Tuning a minibinder against a methyltransferase domain protein

The target is a methyltransferase domain protein from Congregibacter litoralis, possibly just one domain of it: MAGSRIGGSFLDVGCNAGFAVAAAHTLGFSATGIDIDAAAIAEAQKNFPDANFECAGVEEFARGETYDFIYCSEVIEHLPSLEGFLTEVRSLMHKDSLLLLTTPDLGHPSLRWPMRRTPIIEWDSIRPPEHLFYFNKQNLKKILNQHGFSRIKCALNTKPTIRALVQL

The starting design is an 80-residue minibinder: SQEELDREIDEAWEEPEAAKEVWERVRSRLHRVERRIARGSSEELEEEEEEIEEELRPIIEEQHQKQANHLRLLEEYRRQ

A model of the two together, with the target as the first chain:
Amino acid sequence: MAGSRIGGSFLDVGCNAGFAVAAAHTLGFSATGIDIDAAAIAEAQKNFPDANFECAGVEEFARGETYDFIYCSEVIEHLPSLEGFLTEVRSLMHKDSLLLLTTPDLGHPSLRWPMRRTPIIEWDSIRPPEHLFYFNKQNLKKILNQHGFSRIKCALNTKPTIRALVQL
Amino acid sequence: SQEELDREIDEAWEEPEAAKEVWERVRSRLHRVERRIARGSSEELEEEEEEIEEELRPIIEEQHQKQANHLRLLEEYRRQ
Repeated sequence: MAGSRIGGSFLDVGCNAGFAVAAAHTLGFSATGIDIDAAAIAEAQKNFPDANFECAGVEEFARGETYDFIYCSEVIEHLPSLEGFLTEVRSLMHKDSLLLLTTPDLGHPSLRWPMRRTPIIEWDSIRPPEHLFYFNKQNLKKILNQHGFSRIKCALNTKPTIRALVQL
Repeated sequence: SQEELDREIDEAWEEPEAAKEVWERVRSRLHRVERRIARGSSEELEEEEEEIEEELRPIIEEQHQKQANHLRLLEEYRRQ
């Protein structure tokens, strides 16, 4: 059993043109990128021929392995089924894994100008994975907690983007 | 310190947005030239394609370096 790791393992879900995968590869990670967009994968392979890319969704991607890093940037707001996705992502993590997750922050004060009268604090009572375009930090943390992700740290920033570091 | 690392990570997330906008504009120009070449190649179109690809190369490299810096900080975070 390998007790030492040079760089570890990295998976980018929704890798687009492959920048994060290429960076991980350069740092010595065993890096793989997946995306359902065949044109994006073709561009990634052209830009970074030494890195590994597959045209696949996470639920179709081969399993049985866990990853030290999982990137999921600007993906969850587009999914037809959040619950299935989160189940699959959790299965790709071990106790020391780090999931980096980003999605638009629709509860950000800059998006409420001019003010619609939807109170942001009432979003804590929202439970629907079907509202994929409707994330704020509170409901994202709640959904993640419900799927077994216990440690969620959101970045402090002024932009209307949730940037979360997620661990089991 | 943990607070210093958290701040560095937050700052390292900032850069991709501006670079992404530049990258998308240049990439869009390339795609338009590629479609024109598909309808009838010419030396002038192929030269334009090469010029755009040369413009795109440093933009790709900059994004790659910023992603690597961010990931290096995240590895430090994960190991704590």

The site is a largely hydrophobic surface with charged residues around it. Target helices contribute Phe19, Ala23 and Leu27, while strands contribute Phe69, Leu98, Leu100 and Leu165. The binder lays two helices across this surface. All structures and binding effects described here are computed rather than measured. Each trial makes one substitution in the parent sequence, meaning the best design so far.

Would p.Arg27His loosen the binder's grip on the target? No, the predicted grip stays about the same, and the parent sequence is kept. Arg27, in the binder's first helix, forms a salt bridge with target Glu43. Histidine still lies against that glutamate and offers a hydrogen bond instead, which appears to be an adequate replacement.

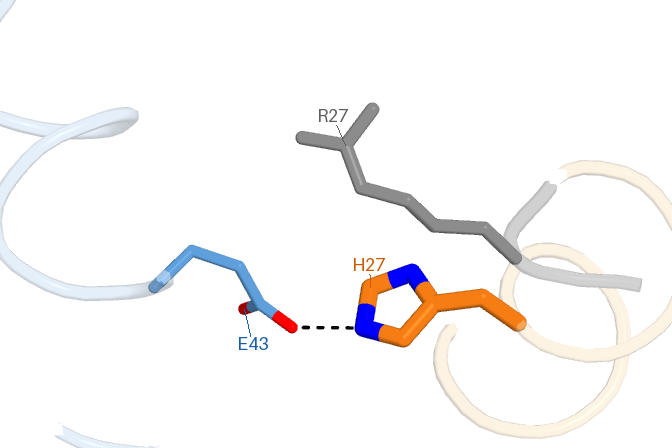
The p.Arg27His substitution beside target Glu43, with the old side chain in gray, the new one in orange and target residues in blue. These views use one predicted model apiece and draw its polar contacts as dashes; the text counts only contacts that most of the models share.

Does p.Asp10Ala damage binding? It doesn't; modelled binding is about level, so the parent sequence stands. Asp10, in the first helix, rests on target Ala155 and hydrogen bonds to the backbone of Leu156. Alanine only grazes target Leu156 and Arg163, and binder Leu74 loses contact with target Leu100. The hydrogen bond may be worth little because water can satisfy the same groups.

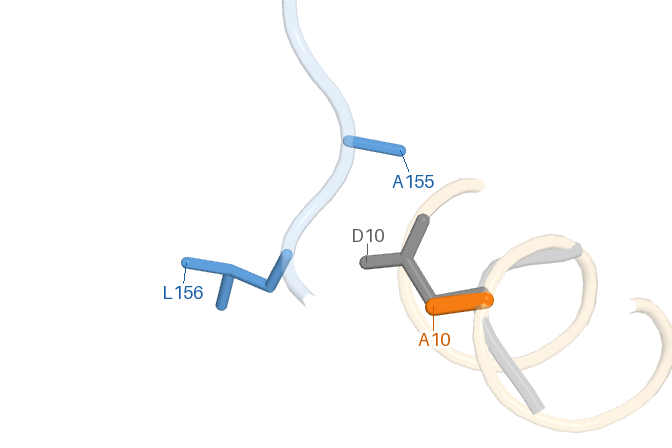
The p.Asp10Ala substitution with target Ala155 and Leu156.

Should we anticipate that p.Arg78Gln binds less well than the parent sequence? Yes, far weaker binding is predicted, and it is dropped. Near the end of the second helix, Arg78 contacts target Phe69 and Leu98, forms a salt bridge with Asp68 and hydrogen bonds to the backbone of Asp96. The variant cannot be placed reliably, but glutamine, shorter and uncharged, probably cannot reproduce that mix of nonpolar and polar contacts.

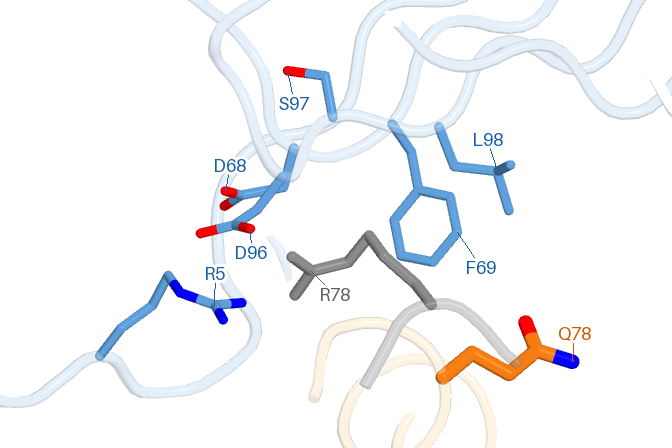
The p.Arg78Gln variant laid onto the parent's pose, with target Asp68, Phe69, Asp96 and Leu98.

If the budget covers only variants that improve binding, does p.Glu75Asp qualify? It doesn't; computed binding is essentially flat, so glutamate stays. Either acid at this second-helix position touches target Phe69, suggesting that the contact tolerates a shorter side chain. A salt bridge also appears between binder Glu17 and target Arg163, without evident benefit.

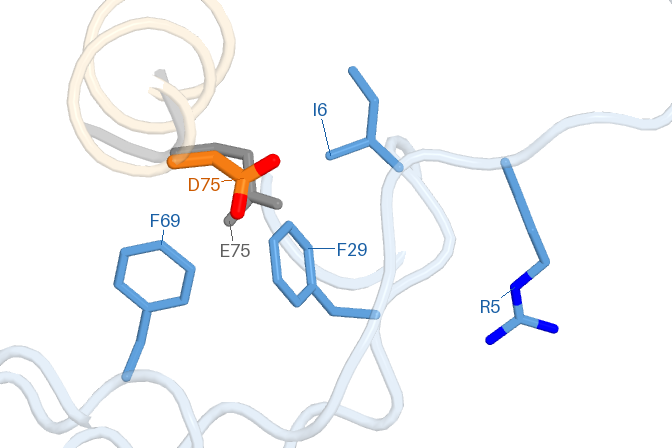
The p.Glu75Asp substitution with target Arg5, Ile6, Phe29 and Phe69.

What would you expect from p.Tyr77Val? Expect much weaker binding, which leaves the parent sequence unchanged. Tyr77, in the second helix, lies across target Leu98, Lys153 and Leu165. No dependable bound arrangement emerges with valine. It likely falls short of the surface the ring covers, and its branching near the backbone suits helices poorly.

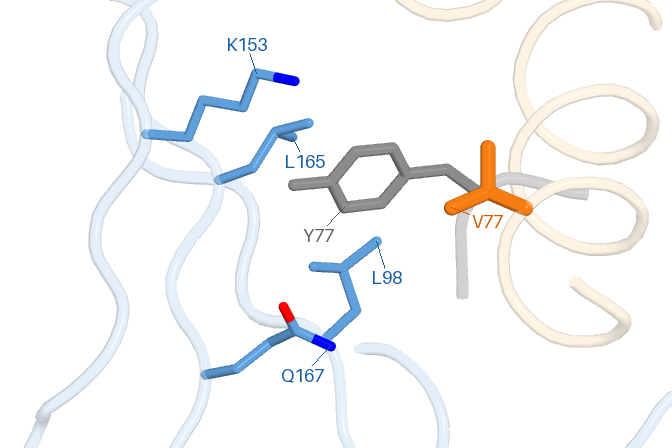
The p.Tyr77Val variant laid onto the parent's pose, with target Leu98, Lys153, Leu165 and Gln167.

Would a binder carrying p.Glu34Tyr lose its grip? Yes, the modelled grip loosens greatly, and the substitution is set aside. Glu34, in the first helix, only brushes target Lys46, and the variant's position on the target is uncertain. Removing a negative charge near that lysine might matter, but so slight a contact does not explain so large a loss.

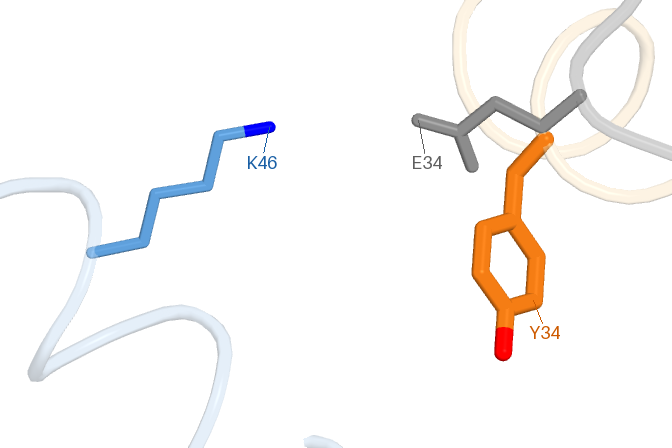
The p.Glu34Tyr variant laid onto the parent's pose, with target Lys46.

Is p.Gln63Ile harmful to binding? It isn't; predicted binding improves, and this variant becomes the parent sequence. Both the old and new side chains at this second-helix position sit against target Phe19. The partner is the same, so the gain plausibly comes from chemistry: isoleucine covers an aromatic ring with hydrocarbon, whereas glutamine brings an amide that prefers water or a hydrogen bonding partner.

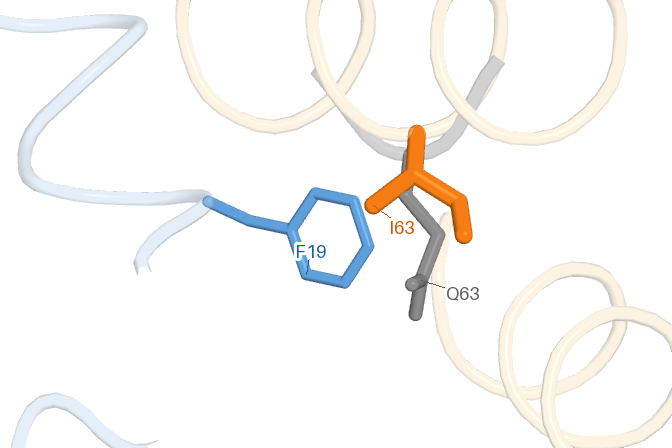
The p.Gln63Ile substitution with target Phe19.

Would one anticipate weaker binding from p.Arg72Ser? Yes, a steep decline is predicted, so arginine stays. In the parent sequence, Arg72 of the second helix leans on target Leu27. Arginine's long hydrocarbon stem can shield a leucine in a way serine cannot. That may contribute, though there is no trustworthy model of the variant complex to confirm it.

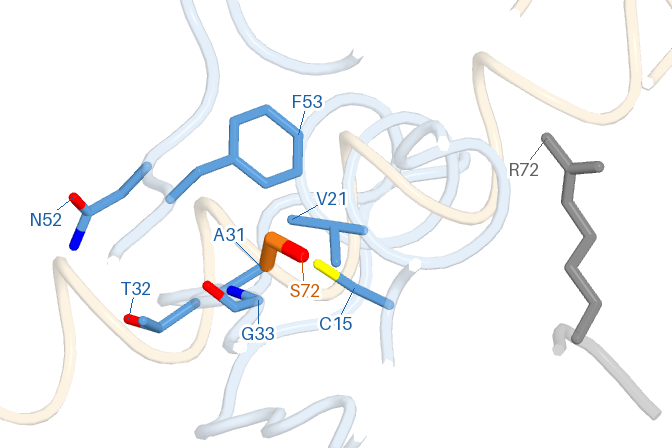
The p.Arg72Ser variant laid onto the parent's pose, with target residues including Cys15, Val21, Ala31 and Phe53.

Does p.Tyr77Met earn a place on a budget reserved for improvements? It doesn't; computed binding falls sharply, and tyrosine is retained. Methionine yields no clear placement against target Leu98, Lys153 and Leu165, the tyrosine's partners. Taken with the valine result, this suggests that hydrophobicity alone is insufficient and that the broad, rigid ring matters.

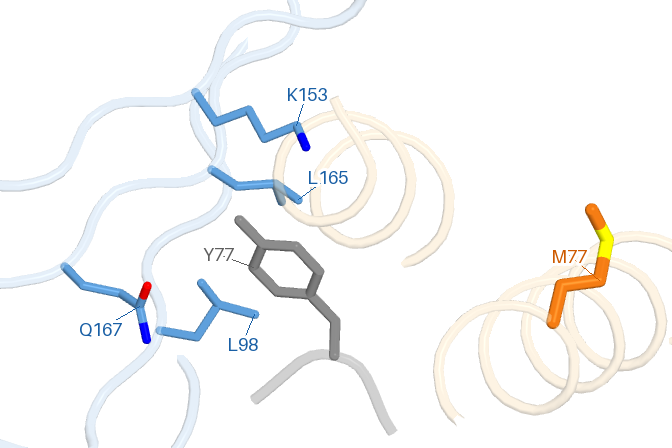
The p.Tyr77Met variant laid onto the parent's pose, with target Leu98, Lys153, Leu165 and Gln167.

What should happen if p.Trp23Val is tested against the target? Far weaker binding is expected, and it is not carried forward. Trp23, in the first helix, covers target Ala17, Phe19 and Glu43. How the variant would sit is unresolved, but replacing a large indole with a small valine probably leaves much of this patch uncovered.

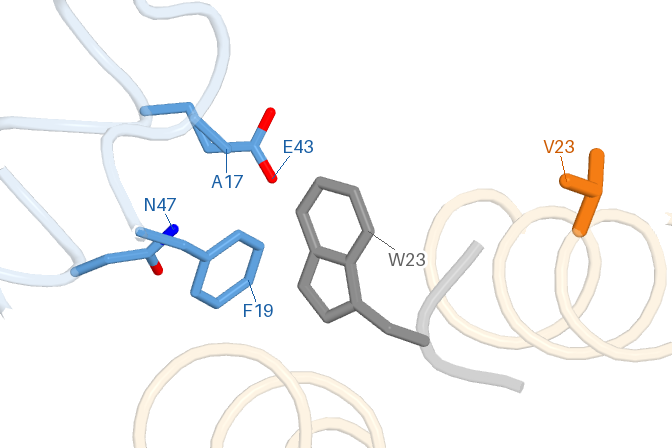
The p.Trp23Val variant laid onto the parent's pose, with target Ala17, Phe19, Glu43 and Asn47.

Would p.Ala68Phe weaken the binder's hold? Yes, the predicted hold is much looser, and the parent sequence stands. Ala68, in the second helix, touches target Leu27 with just a methyl group. With phenylalanine, no convincing complex emerges. The ring is probably too bulky for the space between the binder and the target helix.

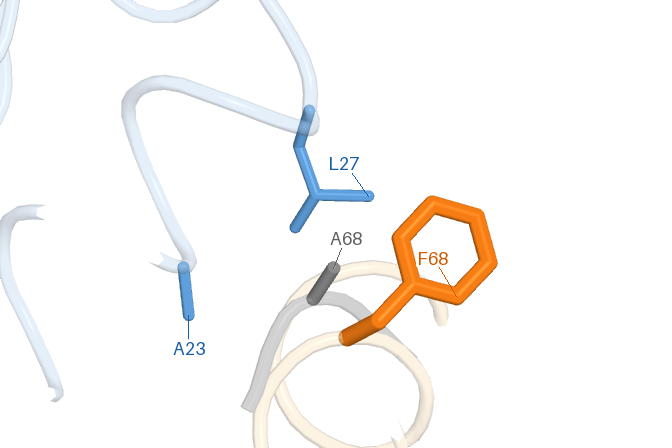
The p.Ala68Phe substitution with target Ala23 and Leu27.

Does p.Leu71Tyr hurt binding? It does; modelled binding suffers badly, so leucine is kept. Leu71, in the second helix, nestles among target Phe10, Ala24, Leu27, Phe29 and Phe69. The variant has no reliable fit to inspect, but tyrosine would likely crowd this hydrophobic pocket and bury a hydroxyl among nonpolar side chains.

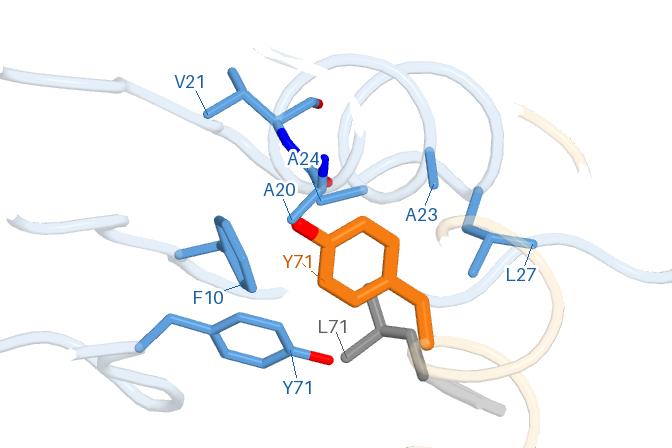
The p.Leu71Tyr variant laid onto the parent's pose, with target residues including Phe10, Ala24, Leu27 and Tyr71.

Is p.Leu30Phe likely to bind less well than the parent sequence? Yes, much weaker binding is predicted, and it is discarded. Leu30, in the first helix, has no consistent contact with the target, and the variant's placement is uncertain, so contacts do not explain this result. The larger ring might disturb how the binder's own helices fit together.

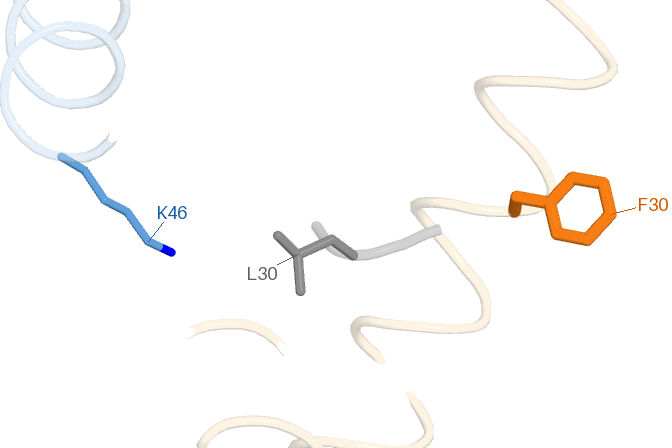
The p.Leu30Phe variant laid onto the parent's pose, with target Lys46.

With funds only for stronger binders, is p.Ala68Val worth making? It is; predicted binding rises substantially, and this becomes the parent sequence, with Ile63 retained. Where alanine reaches only target Leu27, valine also meets Ala23 and Thr26. Alongside the phenylalanine result, this points to a small hollow that alanine underfills, valine fits and an aromatic ring overflows.

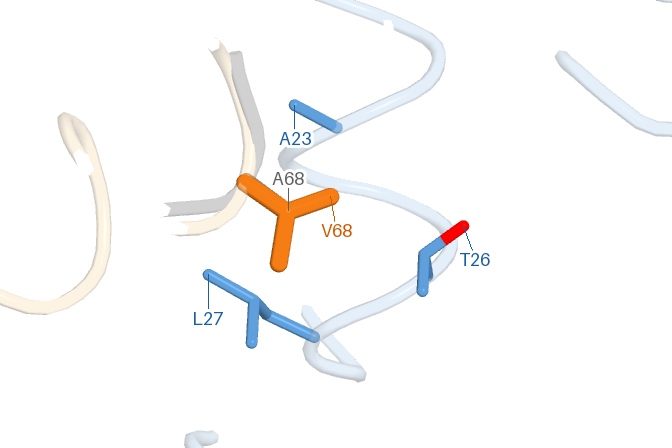
The p.Ala68Val substitution with target Ala23, Thr26 and Leu27.

What would you expect of p.Arg78Met? Expect weaker binding, so arginine remains. Methionine keeps contact with target Leu98 and adds Leu165, but gives up Asp68, Phe69 and Asp96, including the backbone hydrogen bond. Elsewhere, binder His70 gains a hydrogen bond to target Tyr71, while binder Glu75 leaves target Phe69. Methionine seems to mimic arginine's nonpolar stem, perhaps explaining a milder loss than with glutamine, but cannot replace its charged tip.

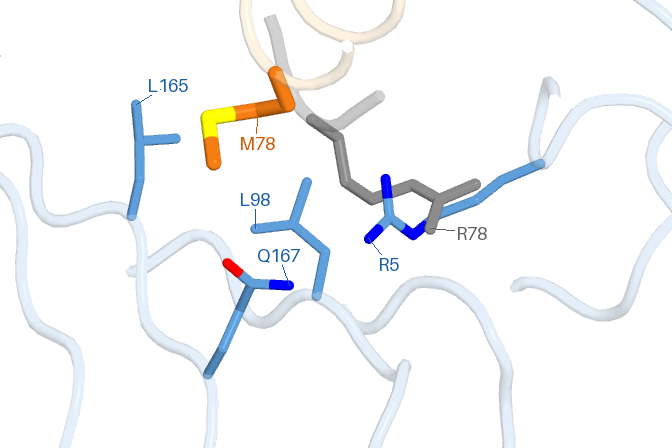
The p.Arg78Met substitution, with the parent binder laid onto the new pose beside target Arg5, Leu98, Leu165 and Gln167.

The best design overall carries p.Gln63Ile + p.Ala68Val: SQEELDREIDEAWEEPEAAKEVWERVRSRLHRVERRIARGSSEELEEEEEEIEEELRPIIEEIHQKQVNHLRLLEEYRRQ

It is predicted to bind far better than the starting design, and its interface is modelled with confidence.

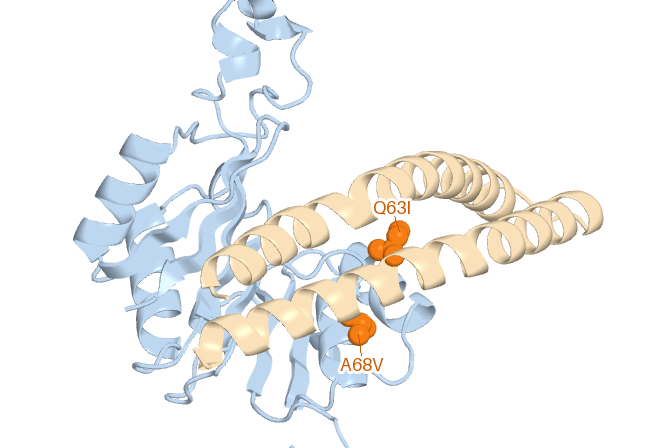
The whole final complex, with the target in pale blue, the binder in pale orange and the side chains of p.Gln63Ile + p.Ala68Val as orange spheres.

The predictions favor a binder that covers this target's hydrophobic surface with closely fitted side chains. On the binder's second helix, that means isoleucine at 63 against target Phe19, valine at 68 against target Ala23, Thr26 and Leu27, and leucine at 71 in the neighboring pocket. They also favor large aromatics at binder Trp23 and Tyr77, and arginine at 72 and 78, the latter combining nonpolar contact with a hydrogen bond to the target backbone. Binder Trp13 and Leu74 cover the target's strands in the model, though no trial tests them.

Binder positions 10, 27 and 75 look more forgiving, at least for the substitutions tried. The predictions argue against putting aromatic rings at binder positions 30, 34, 68 or 71, and against trimming the large side chains at 23, 72, 77 or 78. Both computed gains come from modest nonpolar side chains placed where the binder already touches a nonpolar part of the target.